The starting design is a 75-residue minibinder set against an HTH domain-containing protein from Halogeometricum borinquense.

Target sequence: MDPEISAIAGVIDDQCSRCILVQAHEQYMSVSELADRCNVSESTIYRRLDPLREHGLISERKRPEADGHHFTEFRTNLDRLSIQITADGFDIEIQRRKPMAERLTDLVEKL

Starting binder: MRISVFIKDGRMLITVTVKPSEDEAWRRKVLDPEREEIENVEIRKEGDEIIYTMIQPNPKGWSRVLRKALKLLGQ

The predicted pose of the binder on its target:
Amino acid sequence: MDPEISAIAGVIDDQCSRCILVQAHEQYMSVSELADRCNVSESTIYRRLDPLREHGLISERKRPEADGHHFTEFRTNLDRLSIQITADGFDIEIQRRKPMAERLTDLVEKL
Amino acid sequence: MRISVFIKDGRMLITVTVKPSEDEAWRRKVLDPEREEIENVEIRKEGDEIIYTMIQPNPKGWSRVLRKALKLLGQ
Repeated sequence: MDPEISAIAGVIDDQCSRCILVQAHEQYMSVSELADRCNVSESTIYRRLDPLREHGLISERKRPEADGHHFTEFRTNLDRLSIQITADGFDIEIQRRKPMAERLTDLVEKL
Repeated sequence: MRISVFIKDGRMLITVTVKPSEDEAWRRKVLDPEREEIENVEIRKEGDEIIYTMIQPNPKGWSRVLRKALKLLGQ
């Protein structure tokens, strides 16, 4: 099996990682929100986020608070993961969320 | 054979698309209901392809379907 396919399959095989991806799919979520939604500790969320970021499955942004501190939020960048075999071996396609500006441009050009 | 994973309605779904020549092995090796808690399987045909959409009620079933499908794909 292709090492990249094995690594990504191992990441999404983890229940906590799947929960993170589901909960952050529609909106940005903080670590504390994800820990609450997935019923795990914040340290567990941090550890699971590392491989999700490594494979480009989640995006992050920094959010300023009124008191001058910043916190990080995360949103799922995965629309669809497809795996198939081709003549050259395994083919993996990750369809990621496009930035809103790029999606609007694509829509206009296809009209 | 193609395996797809995507998120819909607050759930992560597995879709497996097989050709008719692959369907018997897929059903026998992965969808054997006596050995697995596989529920909410939707079957659809599009052209010559058969599309199975699976929602697993527990993490063990989800992981087993994914791992078995990947193993069968690699054969």

All structures and binding effects described here come from computational prediction, not from laboratory measurement.

The binder's first strand pairs with a target strand, its Ile3 and Val5 making backbone hydrogen bonds to target Ile83 and Leu81. Binder Phe6 rests on target Arg80, while binder Ile7 and Met12 meet target Leu21. The binder's second helix lays Trp62 and Leu66 against target Ile12, offers Ser63 and Arg67 to target Asp13, and reaches target Ile83 with Leu70 and Leu73. This design is the first running best.

Q: Tell me if F6K is predicted to compromise binding.

A: Yes, severely. On the first strand, Phe6 lies against target Arg80, but with lysine there the model cannot place the binder reliably. Losing the ring and putting a positive charge beside arginine are both plausible causes.

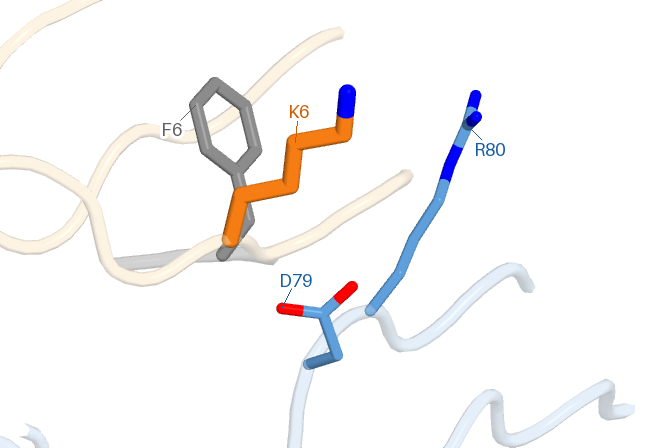
F6K beside target Asp79 and Arg80, with the old side chain gray, the new one orange and target residues blue. In every panel, a dashed line is a polar contact in that particular model; a bond that most other predictions lack is treated as absent in the text.

Q: Is the S63N candidate predicted to bind more tightly than the running best?

A: No, predicted binding is essentially unchanged. Ser63, in the second helix, hydrogen-bonds to the backbone and side chain of target Asp13. Asparagine gives up the backbone bond but keeps hold of Asp13 and bonds to target Arg18, apparently an even trade. Serine stays.

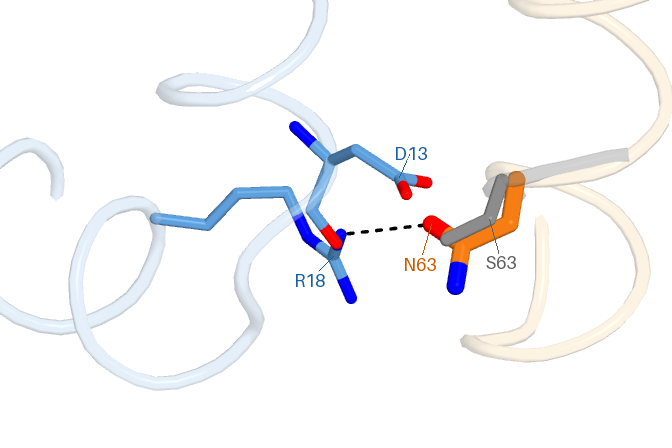
S63N with target Asp13 and Arg18.

Q: Say whether S63Q hurts or helps modelled binding.

A: Neither. Glutamine leans on target Asp13 without serine's hydrogen bonds, which suggests that those bonds are dispensable, although a new backbone bond from binder Met1 to target Ile85 may compensate. Serine again stays.

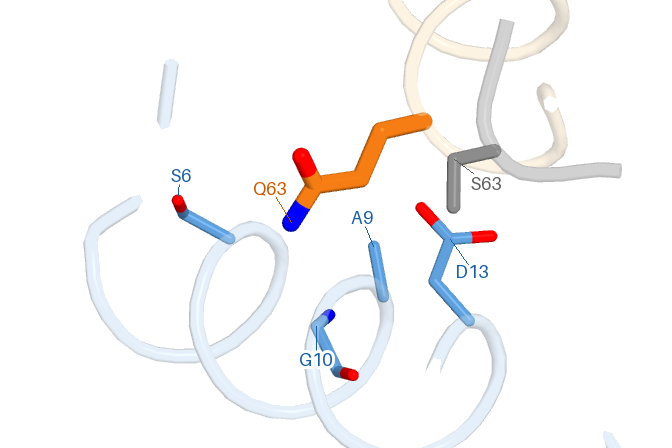
S63Q with target Ser6, Ala9, Gly10 and Asp13, the old binder laid onto the new pose.

Q: Should I expect V5D to leave binding intact, or change it?

A: Expect a large change for the worse. Val5 pairs with target Leu81 through its backbone, and the aspartate candidate has no dependable placement. Aspartate is a poor strand former, and its charge probably suits these nonpolar surroundings badly.

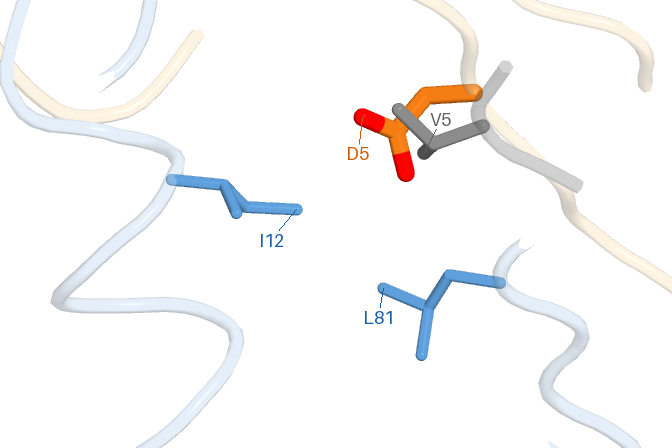
V5D with target Ile12 and Leu81, the candidate laid onto the earlier design's pose.

Q: Where does P59N stand relative to the running best in predicted binding?

A: Ahead, and it is carried forward. Early in the second helix, Pro59 rests on target Gln15, whereas asparagine only grazes target Arg18. A polar side chain may suit this polar patch, but so faint a contact does not explain the gain.

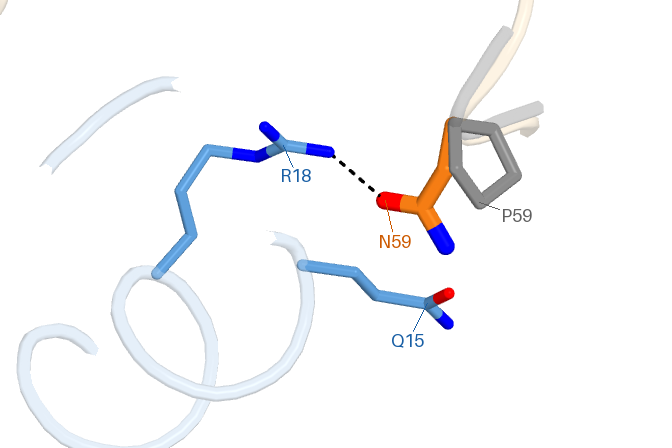
P59N with target Gln15 and Arg18.

Q: Tell me if P57K compromises computed binding.

A: It doesn't; it strengthens predicted binding and joins P59N in the running best. Neither proline nor lysine at this loop position touches the target steadily. Binder Ser4 gains packing against target Ser82, so the effect may be indirect, perhaps through a loop freed from proline's constraints.

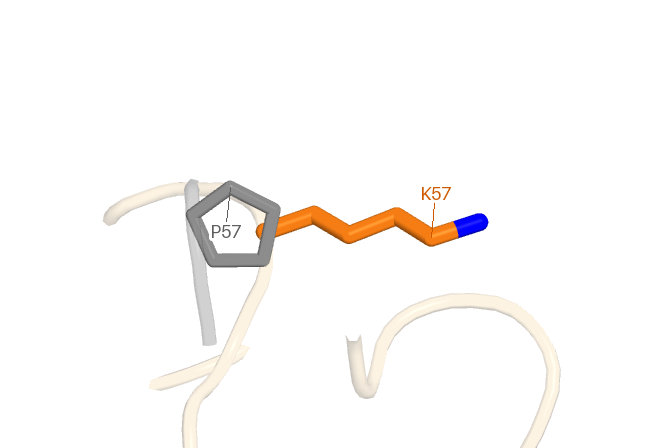
P57K, with no target residue near enough to draw.

Q: Does the N59P candidate bind more tightly than the running best in the model?

A: No, modelled binding is far weaker. With Lys57 present, binder Asn59 rests on target Gln15 and hydrogen-bonds to target Arg18 through both backbone and side chain. Proline keeps all but the side-chain bond, and packing also thins along the first strand. That polar link to Arg18 seems to matter, and Asn59 stays.

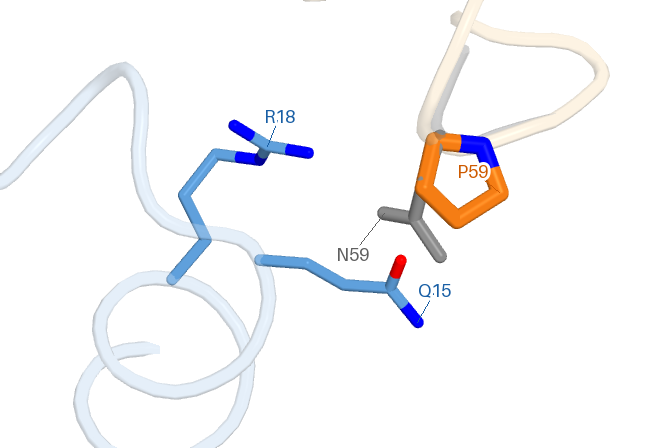
N59P with target Gln15 and Arg18.

Q: Say whether M12Y is expected to hurt or help binding.

A: It hurts greatly in the prediction. From the second strand, Met12 nestles against target Arg18 and Leu21, while tyrosine leaves the binder's position uncertain. A rigid, bulky ring probably cannot fit where flexible methionine does.

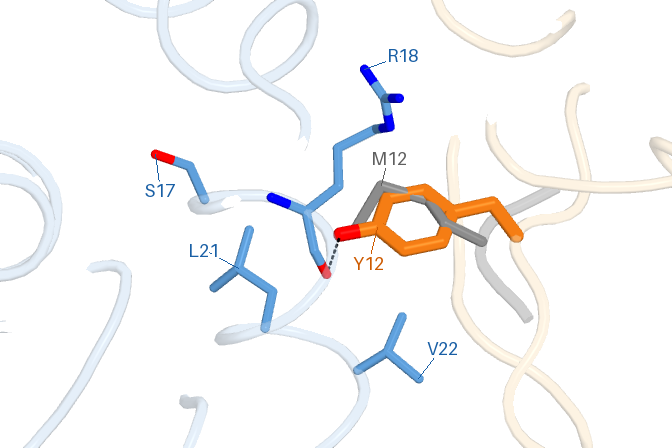
M12Y with target Ser17, Arg18, Leu21 and Val22.

Q: Should I expect V5I to change binding, or leave it intact?

A: Expect it to stay intact. Isoleucine keeps valine's backbone bond and packing with target Leu81, though it loses touch with target Ile12. Both side chains are nonpolar and beta-branched, which likely preserves the strand pairing. Valine is retained.

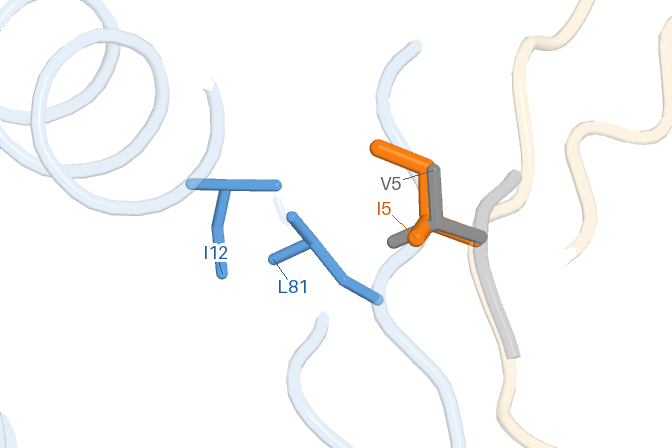
V5I with target Ile12 and Leu81.

Q: Would you tell me where F6Y stands against the running best in computed binding?

A: Level with it, so Phe6 stays. Tyrosine lies on target Arg80 just as phenylalanine does. Set beside F6K, this suggests that the arginine favors an aromatic face and is indifferent to the added hydroxyl.

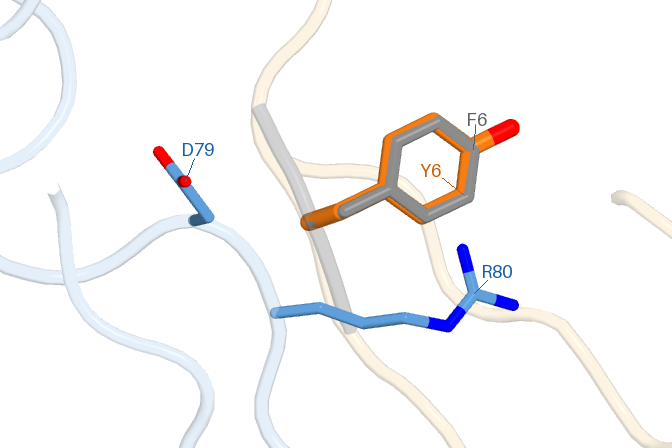
F6Y with target Asp79 and Arg80.

Q: Tell me if I3L is expected to compromise binding.

A: No, predicted binding is intact. Leucine preserves the first strand's backbone bond to target Ile83, though binder Leu70 loses contact with that residue. A backbone interaction can plausibly tolerate so similar a side chain. Ile3 remains.

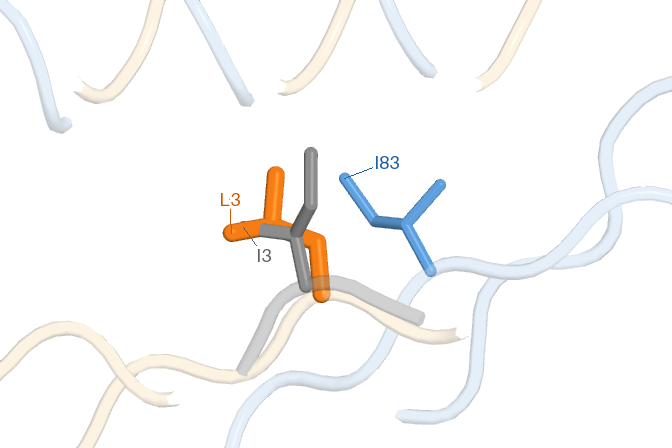
I3L with target Ile83.

Q: Is the L73V candidate modelled to bind more tightly than the running best?

A: No, its predicted binding is weaker. Near the end of the second helix, Leu73 spans target Ile83, Gln84, Ile85 and Phe90. Valine reaches only Ile85 and Phe90, and seems too short to cover this largely hydrophobic patch.

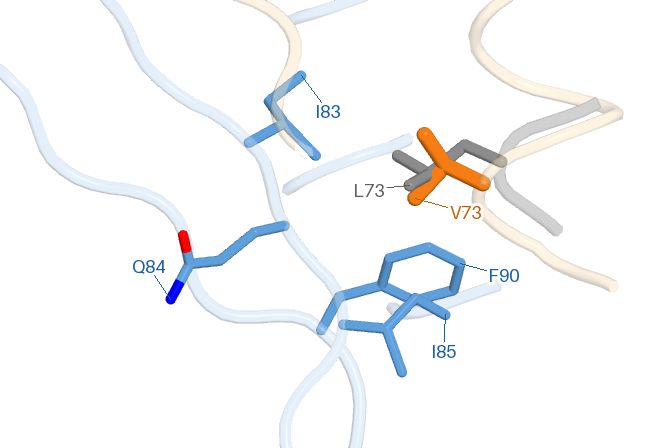
L73V with target Ile83, Gln84, Ile85 and Phe90.

Q: Say whether N59S hurts or helps predicted binding.

A: Neither, and Asn59 stays. Serine loses the backbone bond to target Arg18, yet still hydrogen-bonds to that residue and touches target Gln15. Since proline keeps the backbone bond and fares badly, the polar side chain looks like the more important feature.

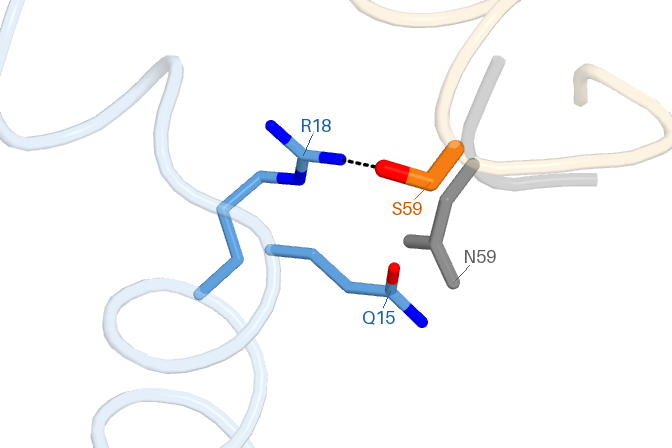
N59S with target Gln15 and Arg18.

Q: Should I expect N59D to leave binding intact, or alter it?

A: Expect it to leave binding intact. Aspartate forms a salt bridge with target Arg18 in place of asparagine's hydrogen bonds, and also bonds to target Gln15. The charge brings no clear advantage, perhaps because shedding water costs what the pairing returns. Asparagine is kept.

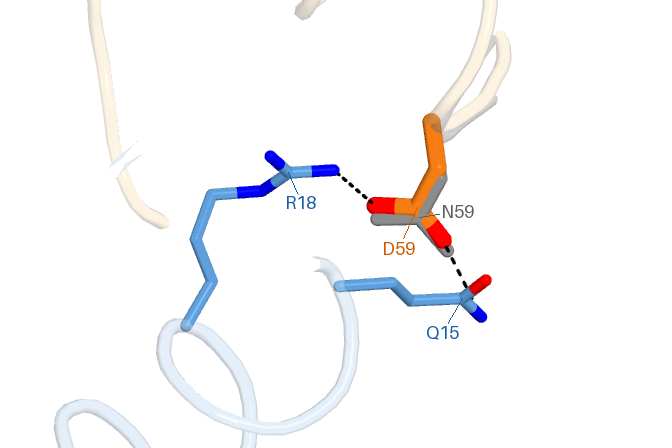
N59D with target Gln15 and Arg18.

Q: Where does the L73W candidate stand relative to the running best in modelled binding?

A: Far behind. Of the target patch that leucine covers, tryptophan touches only Ile85, and binder Ser4 and Val5 lose packing on the target strand. New contacts from binder Met1 and Asn59 do not rescue it. Where valine seems too small, tryptophan is probably too large.

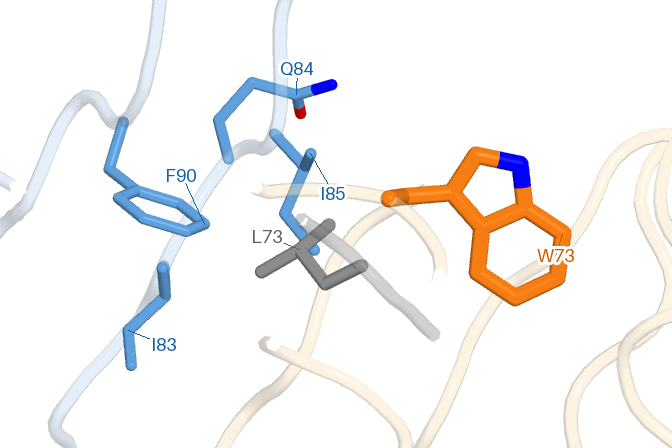
L73W with target Ile83, Gln84, Ile85 and Phe90.

Q: Tell me if V5D compromises predicted binding now that the binder carries Lys57 and Asn59.

A: Yes, badly. Valine here sits against target Ile12 and Leu81, and aspartate again yields no trustworthy arrangement of the complex. The gains elsewhere apparently cannot pay for a charge between hydrophobic side chains.

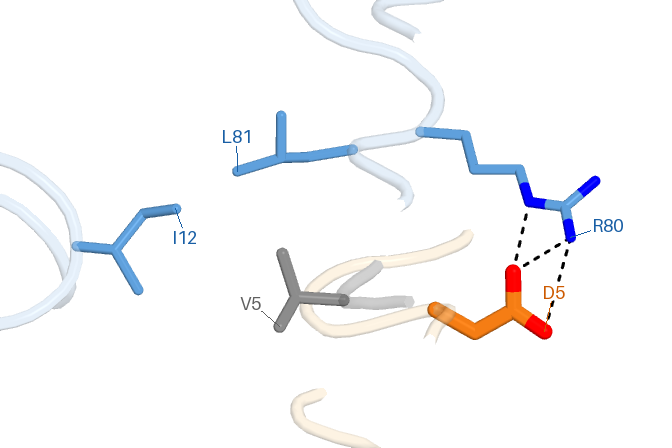
V5D with target Ile12, Arg80 and Leu81.

Q: Is the M1S candidate expected to bind more tightly than the running best?

A: No, computed binding is weaker. The binder's terminal Met1 only brushes target Ile83, Gln84 and Ile85. Serine gains a backbone bond to Ile85, but binder Arg2, Ser4 and Leu73 each lose some packing on the target strand, which may outweigh it.

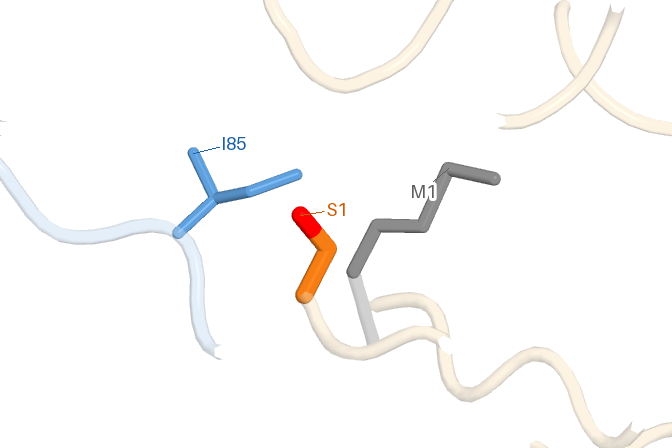
M1S with target Ile85.

Q: Say whether L66F hurts or helps binding in the model.

A: It helps predicted binding greatly and enters the running best. Leu66, in the second helix, contacts target Ile12 and Asp13. Phenylalanine keeps these and extends to target Ala9, while binder Arg67 gains packing against Asp13. The broader ring probably covers the target helix more fully.

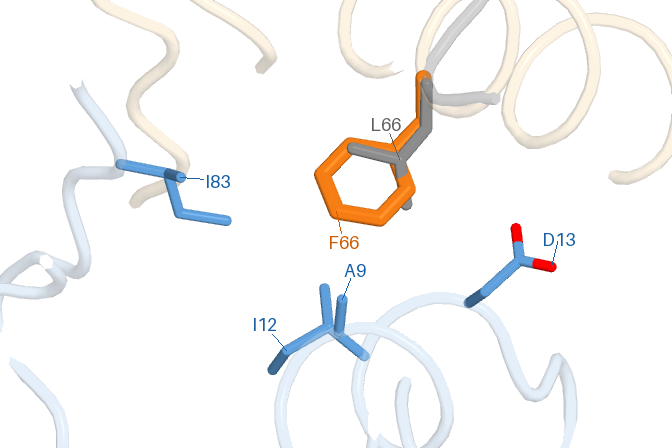
L66F with target Ala9, Ile12, Asp13 and Ile83.

The best design overall carries P57K, P59N and L66F, and ranks far above the start in predicted binding.

Its sequence: MRISVFIKDGRMLITVTVKPSEDEAWRRKVLDPEREEIENVEIRKEGDEIIYTMIQKNNKGWSRVFRKALKLLGQ

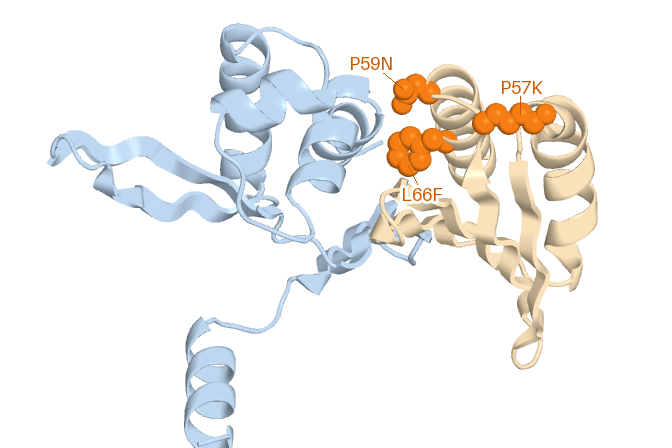
The whole final complex, with the target pale blue, the binder pale orange and side chains that differ from the start as orange spheres.

For this target, the predictions favor a binder that pairs with the strand from Leu81 to Ile83 and covers the neighboring helical surface. On the binder's first strand, they accept isoleucine or leucine at position 3, and favor valine or isoleucine at 5 and an aromatic ring at 6, against target Arg80. Binder Ile7 and a flexible Met12 cover the area around target Leu21.

On the binder's second helix, they favor phenylalanine at 66, over target Ala9 and Ile12, and a mid-sized leucine at 73, among target Ile83, Ile85 and Phe90. Position 59 does best with a small polar side chain that engages target Arg18, whether asparagine, serine or aspartate, and position 63 tolerates several polar residues. Binder Trp62, Arg67 and Leu70 also sit in the interface, though, as with Ile7, no candidate tests them.

The predictions argue against aspartate at binder position 5, lysine at 6, tyrosine at 12, proline at 57 or 59, valine or tryptophan at 73, and serine in place of Met1.